Interviewer: The target is SynChlorMet cassette protein ScmC from Ruminococcus: MPKYLIADFIVEIEPKFDYLKKLCEPFLYEGERSADFSAIPSASYLNSLLSRMVEGSTIDEAEEFATASIFNRKIIHRGAMLVHSSALVFDGKAYLFSADSGVGKSTHTKMWLKRFGSKAHILNDDKPVVKIKNGVPLCCGTPFDGGSGIADNETVPIGAIIFIERSDDNFVTVPDTKEIVQRLYKSTVKFVNKSDGMSLLSNLDNLIRHTKFYVLHCNTDDSAVDVAYNNIIKNCK

The starting nanobody, numbered sequentially along its chain, is: QLQLVESGGGLVQAGGSMRLSCAASRNVMFGEMGWHRQAPGKQRELVAKILLRNPEYADSVKGRFTISRDNTKNTVYLQMNSLKVEDTAVYYCAAEDIFSDKTYWGQGTQVTVSS

Backbone model:
């Protein structure tokens, strides 16, 4: 059974299709530690999931989503969670840009690469891990890159988590606790049982206590990056 | 449908303590729960509320009242210490699912503080 090192977890994953096999290769673990858990979806679950996905979805995509879902369900009991976001690294800190589907998290982080060149890179463009270690919020790369090809087995302290909203004007607001809970819950894989819910609640509380949060209201003009830099990044140095 | 049942009210001497409890009929662990009160002839006012483990208090009760919740029991508590006559009111439990605009209310429990 192949083992993978993901966010300091040793995970058994058995990719059946080429897409997930390729995504997992940079995370292959050949050391002595036993697996902490397995993230292996059943064939019947994959077929059921595929039937509920957007028309034109592939079994490869279903395997990535299902594997990420099982992985997330396991890590929430271990003080971590996936956050659907594009994780930008700038000046030694990660800035996670999260948005509803179709709002443009990857568009915004690509503008950072254009604006700042080698000073910025993308750690993970779909489902990075967030966790708290010794009171420090950390962002970890995962195989779950949403097809971007941008994923690295790297861990970086979080500067902030930024929720993106479309707007004609570029400006920043600070969300209250209720808004943060709503947006983070939407940005992670859904859970149905009480035990998972209790663990997720604990993770959200810890993350909110140790992490800065912003809402970036923006358009696609290049000036949106300057607004984010001046109102968010400078405050996290 | 969410039902809230308060308990623990009654008569207490000024300077005394009392604990209110409110049991919810279903799980609201991601929702906000709280306590409001209404004194005779006054409008209902927020006393305390809690979301996750982050409590907020009205200024008039800070340092004297403590809100807590036990999500395994679907219950929120209000520990009231150093009670004053002006704390005399009907105390209402409230809960909100943070994904809806609807606030659910209990029937209220009378707290009477005697001098």
């Amino acid at each position: 059974m192949p083992k993978y090192l993901i966010a300091d977890f040793i995970v058994e994953i058995e990719p059946k299709f080429d897409y997930l096999k390729k995504l997992c290769e940079p995370f292959l673990y050949e050391g002595e530690r036993s697996a902490d858990f397995s993230a292996i979806p059943s064939a019947s679950y994959l077929n059921s999931l595929l039937s509920r996905m957007v028309e034109g979805s592939t079994i490869d995509e279903a395997e990535e989503f299902a594997t990420a879902s099982i992985f997330n369900r396991k890590i929430i009991h271990r003080g971590a969670m996936l956050v659907h976001s594009s994780a930008l690294v700038f000046d030694g800190k990660a800035y996670l840009f999260s948005a509803d589907s179709g709002v443009g998290k990857s568009t915004h982080t690509k503008m950072w690469l254009k604006r700042f060149g080698s000073k910025a890179h993308i750690l993970n463009d779909d489902k990075p891990v967030v966790k708290i270690k010794n009171g420090v919020p950390l962002c970890c790369g995962t195989p779950f890159d949403g097809g971007s090809g941008i994923a690295d087995n790297e861990t970086v302290p979080i500067g902030a988590i930024i929720f993106i909203e479309r707007s004609d004007d570029n400006f920043v607001t600070v969300p209250d606790t209720k808004e943060i809970v709503q947006r983070l819950y939407k940005s992670t894989v859904k859970f149905v049982n009480k035990s998972d819910g209790m663990s997720l609640l604990s993770n959200l509380d810890n993350l909110i206590r140790h992490t800065k949060f912003y809402v970036l209201h923006c358009n696609t003009d290049d000036s949106a990056v300057d607004v984010a830099y001046n109102n968010i990044i400078k405050n996290c140095k | 449908q969410l039902q809230l049942v308060e308990s623990g009210g009654g008569l207490v001497q000024a300077g005394g303590s009392m604990r209110l409890s409110c049991a919810a009929s279903r799980n609201v662990m991601f929702g906000e729960m709280g306590w409001h009160r209404q004194a005779p002839g006054k409008q209902r006012e927020l006393v305390a509320k809690i979301l996750l483990r982050n409590p907020e208090y009205a200024d008039s009760v800070k340092g004297r009242f403590t809100i807590s919740r036990d999500n395994t029991k679907n219950t929120v508590y209000l520990q009231m210490n150093s009670l004053k006559v002006e704390d005399t009111a009907v105390y209402y439990c409230a809960a909100e699912d943070i994904f809806s605009d609807k606030t659910y209310w209990g029937q209220g429990t009378q707290v009477t503080v005697s001098s």

Designer: All structures and binding effects here are computed estimates that only experiments could confirm.

Interviewer: In the binder's CDR1, N27 grazes target K194, while M29 rests against target G197, M198 and L201. Would N27Y/M29W be a gain or a loss for binding?

Designer: Neither one: predicted binding is about the same, so the starting design stays. Y27 brushes target M198 and L201, and W29 moves to target F191, N193 and K194. The new contacts may simply offset those given up.

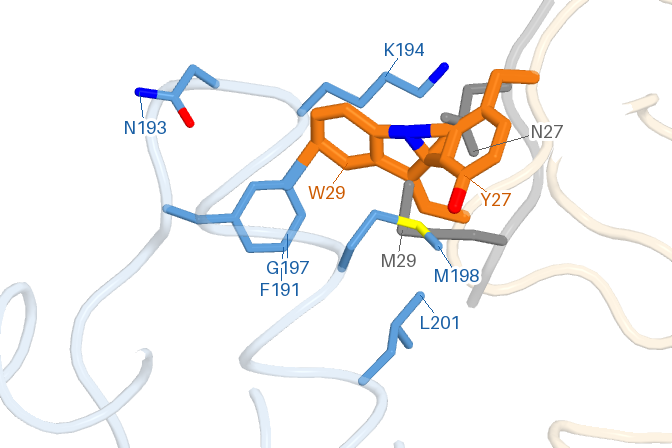
N27Y/M29W near target F191, N193, K194, G197, M198 and L201, with old side chains gray, new ones orange and target residues blue. Throughout, dashed lines are the polar contacts of just the one model drawn; a bond that most other predictions lack is treated as absent in the text.

Interviewer: Binder L52, in CDR2, sits against target V181, L201 and L204. True or false: L52G strengthens binding.

Designer: False; predicted binding weakens, and leucine stays. No reliable bound structure emerges, but removing the side chain probably leaves that hydrophobic patch uncovered.

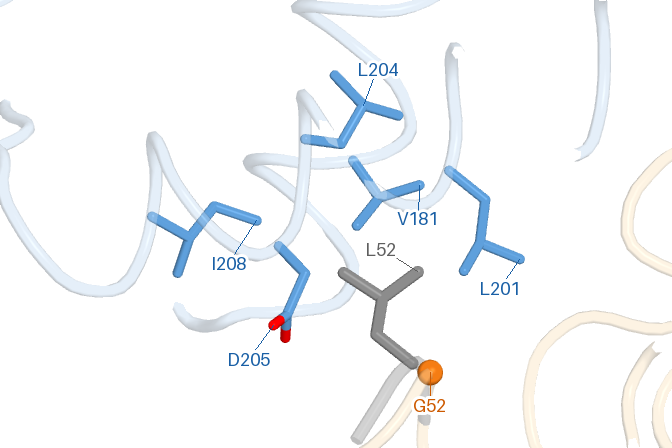
L52G laid onto the earlier pose, near target V181, L201 and L204.

Interviewer: Binder R53 forms a salt bridge with target D205 and lies near target R209. Does R53S retain, exceed or fall short of the binding of the best design so far?

Designer: It is predicted to exceed it, and is carried forward. Serine hydrogen-bonds to both target residues and adds a backbone hydrogen bond with D205. Relieving repulsion between the two arginines likely helps outweigh the lost salt bridge.

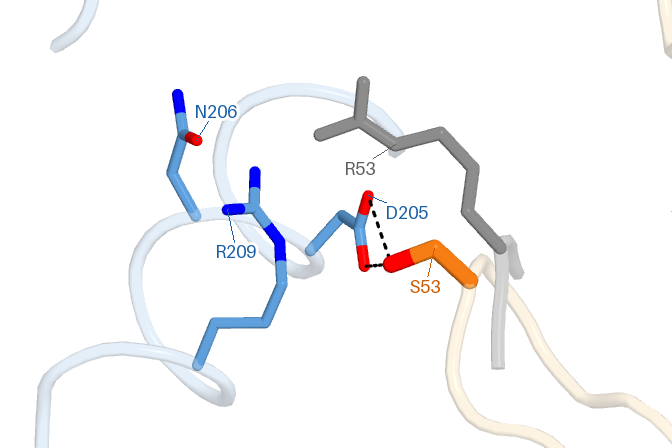
R53S beside target D205, N206 and R209.

Interviewer: Binder L52 now touches target D205 as well as V181, L201 and L204. Is L52N a gain or a loss?

Designer: A large predicted loss, so it is dropped. Its placement on the target is uncertain. Asparagine is roughly leucine's size but polar, which suggests this site needs a nonpolar surface as well as bulk.

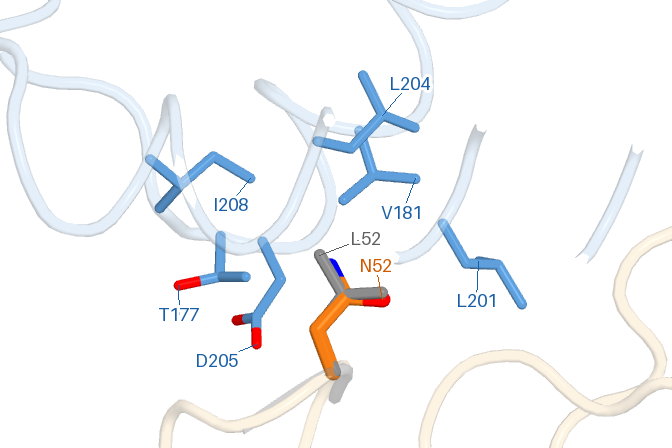
L52N laid onto the earlier pose, near target V181, L201, L204 and D205.

Interviewer: In CDR3, binder I98 contacts target K178, V181 and Q182, with a backbone hydrogen bond to Q182. True or false: I98L strengthens binding.

Designer: False; computed binding is essentially unchanged, and isoleucine stays. Leucine keeps the hydrogen bond and the contacts with V181 and Q182, but target K178 loses both this residue and a salt bridge from binder D101. Extra packing by binder F30 and N71 may compensate.

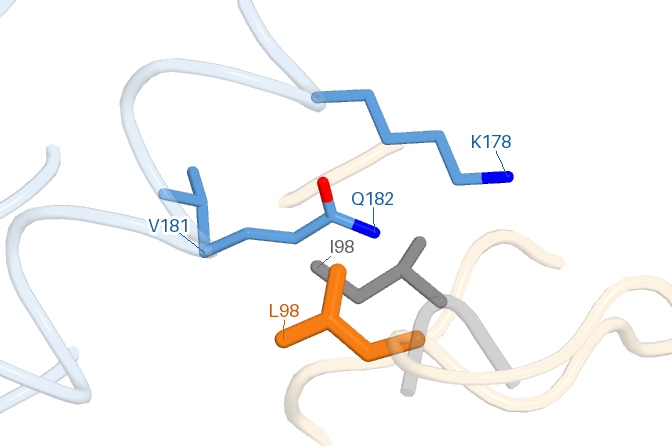
I98L beside target K178, V181 and Q182.

Interviewer: Binder N54, in CDR2, touches and hydrogen-bonds to target T177. Does N54F match, exceed or fall short of the best design so far?

Designer: It far exceeds it in predicted binding, and joins R53S. The ring reaches across target T177, D205, I208 and R209. Covering I208 and the carbon portions of the surrounding helical side chains is probably worth more than the old hydrogen bond.

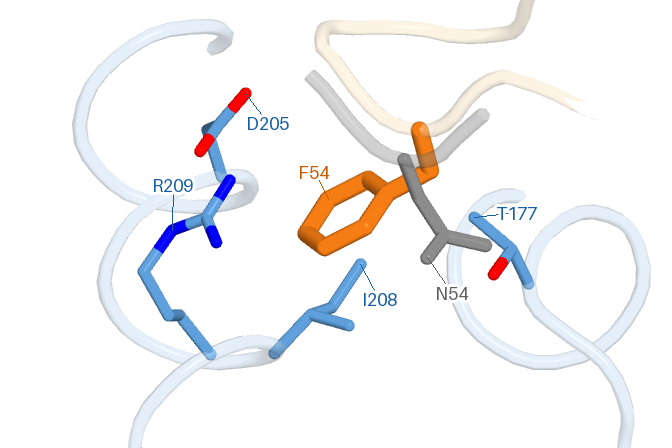
N54F among target T177, D205, I208 and R209.

Interviewer: With binder F54 against those four residues, would F54Y be a gain or a loss?

Designer: A large predicted loss; phenylalanine stays. Tyrosine keeps the same neighbours and adds hydrogen bonds to target D205, while binder S53 loses its backbone bond there. The contacts don't readily explain so large a drop. Perhaps the hydroxyl is costly to strip of water and fit in.

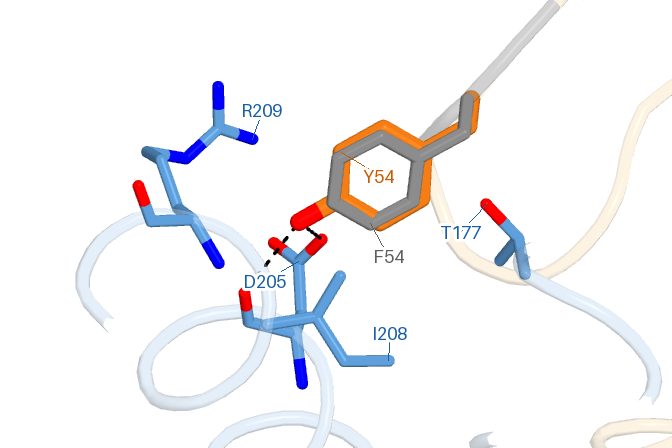
F54Y among target T177, D205, I208 and R209.

Interviewer: Binder M29 now lies along target K194, G197, M198 and L201, and binder L51 against target T177, K178 and V181. True or false: M29V/L51F strengthens binding.

Designer: False; modelled binding gets weaker, and neither substitution is kept. V29 reaches only target L201, while F51 keeps leucine's partners. The salt bridge to target K178 passes from binder E96 to E32, and binder K49 brings a like charge near K178. Lost packing or that repulsion could be responsible, but the substitutions' effects can't be separated.

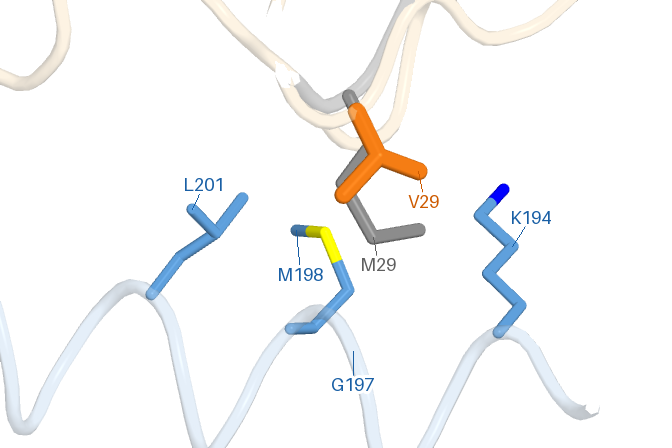
M29V beside target K194, G197, M198 and L201.

Interviewer: Binder L51 still meets target T177, K178 and V181. Does L51G retain, exceed or fall short of the current binding?

Designer: It falls far short in the prediction and is discarded. There is no dependable pose to inspect, though losing leucine's packing against that helix is a plausible cause. Glycine may also loosen CDR2.

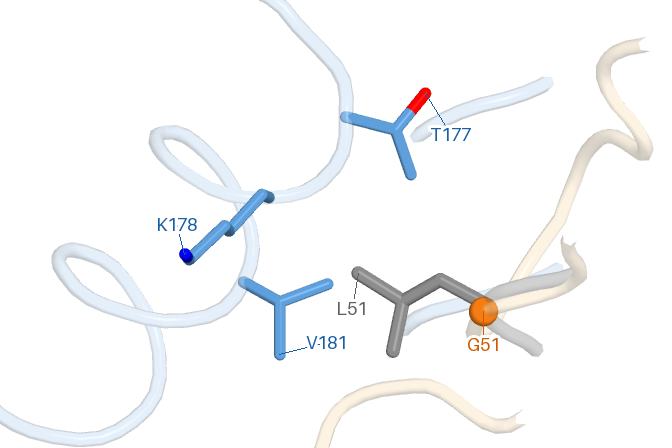
L51G laid onto the earlier pose, near target T177, K178 and V181.

Interviewer: Binder M29 covers target K194, G197, M198 and L201, and binder F54 covers target T177, D205, I208 and R209. Is M29F/F54Y a gain or a loss?

Designer: A large computed loss, so the best design so far stands. F29 keeps methionine's partners, while Y54 again hydrogen-bonds to target D205 and this time leaves R209. Since F54Y alone fares so poorly, it could account for the drop, leaving M29F's effect unknown.

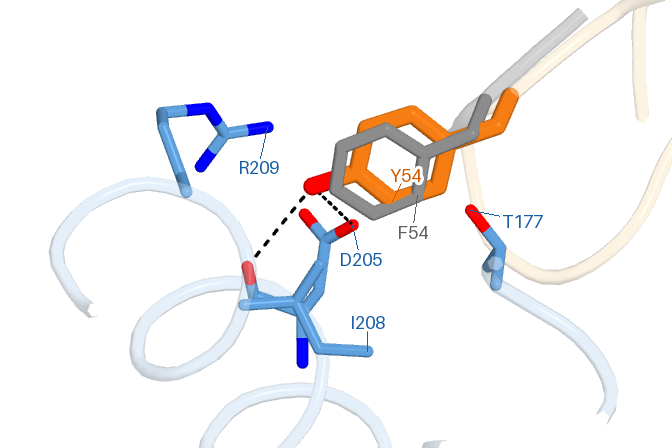
F54Y in the double mutant, near target T177, D205, I208 and R209.

Interviewer: Neither binder E32, in CDR1, nor S100, in CDR3, touches the target consistently. True or false: E32Y/S100T strengthens binding.

Designer: True, predicted binding improves, and both are carried forward. Y32 lies against target K178, while T100 makes no lasting contact. An aromatic ring suits lysine's long carbon chain and could explain the gain, but no mutant isolates either substitution.

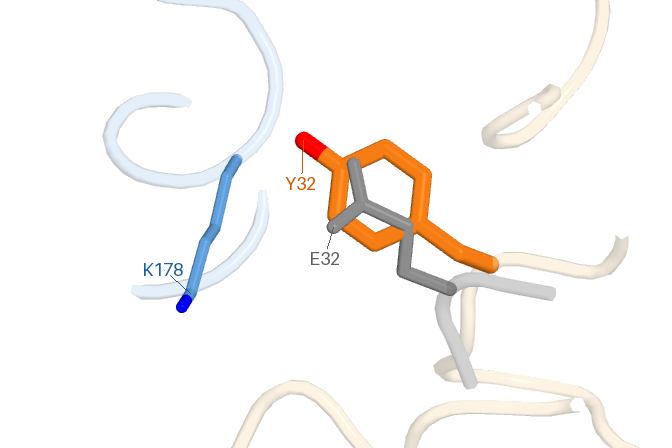
E32Y beside target K178.

Interviewer: Binder L52 remains against target V181, L201, L204 and D205. Does L52H match, exceed or fall short of the best design so far?

Designer: Its predicted binding falls far short, so leucine stays. Histidine keeps target L201 and D205 but loses V181 and L204. As with glycine and asparagine, the likely problem is poor coverage of the hydrophobic patch.

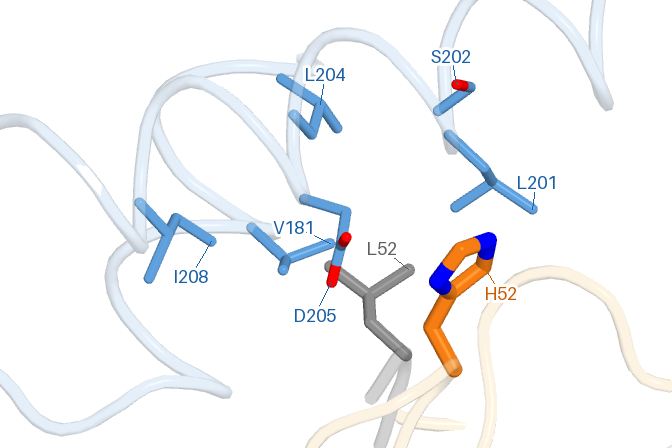
L52H among target V181, L201, L204 and D205.

Interviewer: Binder K102, in CDR3, has no stable contact with the target. Would K102E be a gain or a loss?

Designer: Neither, by prediction, and lysine stays. Glutamate finds no steady partner either, presumably because this position is too far from the target for a charge reversal to matter.

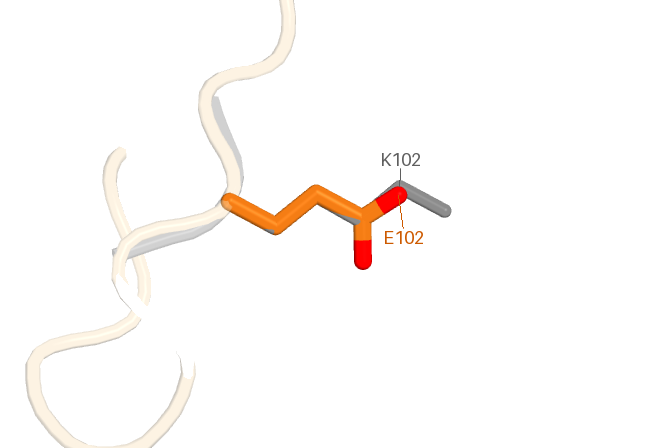
K102E, with no target residue close enough to draw.

Interviewer: Binder F30 leans on target Y185 and L201, and binder Y32 on target K178. True or false: F30R/Y32A strengthens binding.

Designer: False; predicted binding is much weaker, and both rings stay. R30 only skims target Y185 and L201, A32 loses K178, and binder M29 slips off target G197. Putting a charge on a largely nonpolar surface and removing the tyrosine ring could both hurt, in unknown proportions.

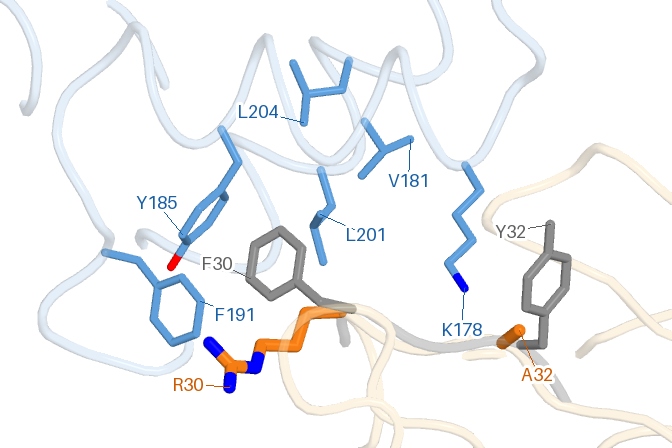
F30R/Y32A near target K178, Y185 and L201.

Interviewer: Binder G31, in CDR1, has no consistent target contact, while binder I98 meets target K178, V181 and Q182. Does G31L/I98V retain, exceed or fall short of the current binding?

Designer: It is predicted to fall short and is set aside. L31 gains no steady contact. V98 keeps target K178 and the backbone hydrogen bond but stops packing against V181 and Q182, and binder F99 also loses Q182. Binder F30 and L51 gain contacts, apparently not enough. Valine may be too short, or replacing glycine may strain CDR1.

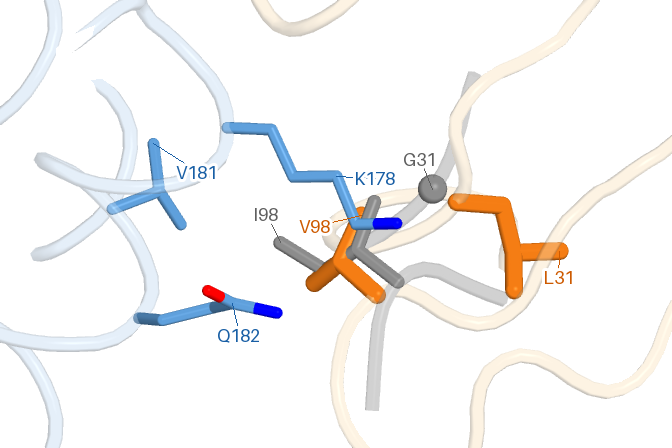
G31L/I98V near target K178, V181 and Q182.

Interviewer: Which design is best overall?

Designer: The one carrying E32Y/R53S/N54F/S100T. It has a confidently modelled interface and is predicted to bind far better than the start. Its sequence is: QLQLVESGGGLVQAGGSMRLSCAASRNVMFGYMGWHRQAPGKQRELVAKILLSFPEYADSVKGRFTISRDNTKNTVYLQMNSLKVEDTAVYYCAAEDIFTDKTYWGQGTQVTVSS

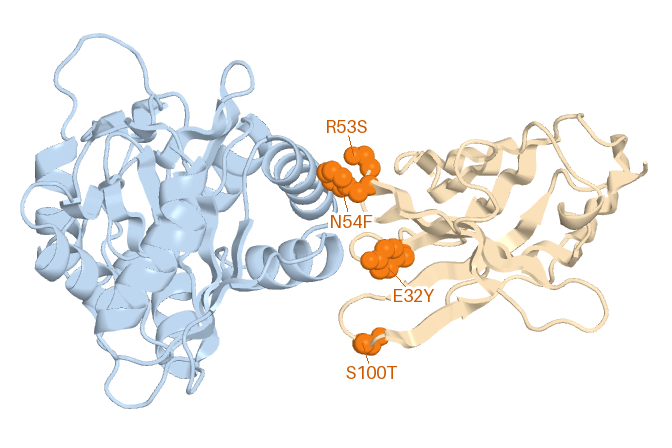
The final complex, with the target pale blue, the binder pale orange and side chains that differ from the start as orange spheres.

Interviewer: What does this target want from a binder?

Designer: The predictions favor nonpolar packing across its helices, with the clearest evidence in CDR2. That means leucine at binder position 51 against target T177 and K178, leucine at 52 on target V181, L201 and L204, and phenylalanine at 54 reaching target I208. At binder position 53, small, neutral serine suits the target's oppositely charged D205 and R209.

Around that core, binder M29 and F30 cover the surface around target M198, L201 and Y185, while binder I98 and F99 flank target Q182. Target K178 is met by binder Y32 and by salt bridges from binder E96 and D101. These preferences are less certain, resting mostly on modelled contacts and paired substitutions, though leucine appears tolerated at 98.

The predictions disfavor glycine at binder position 51, glycine or polar residues at 52, arginine at 53 and tyrosine at 54, even though that tyrosine adds hydrogen bonds.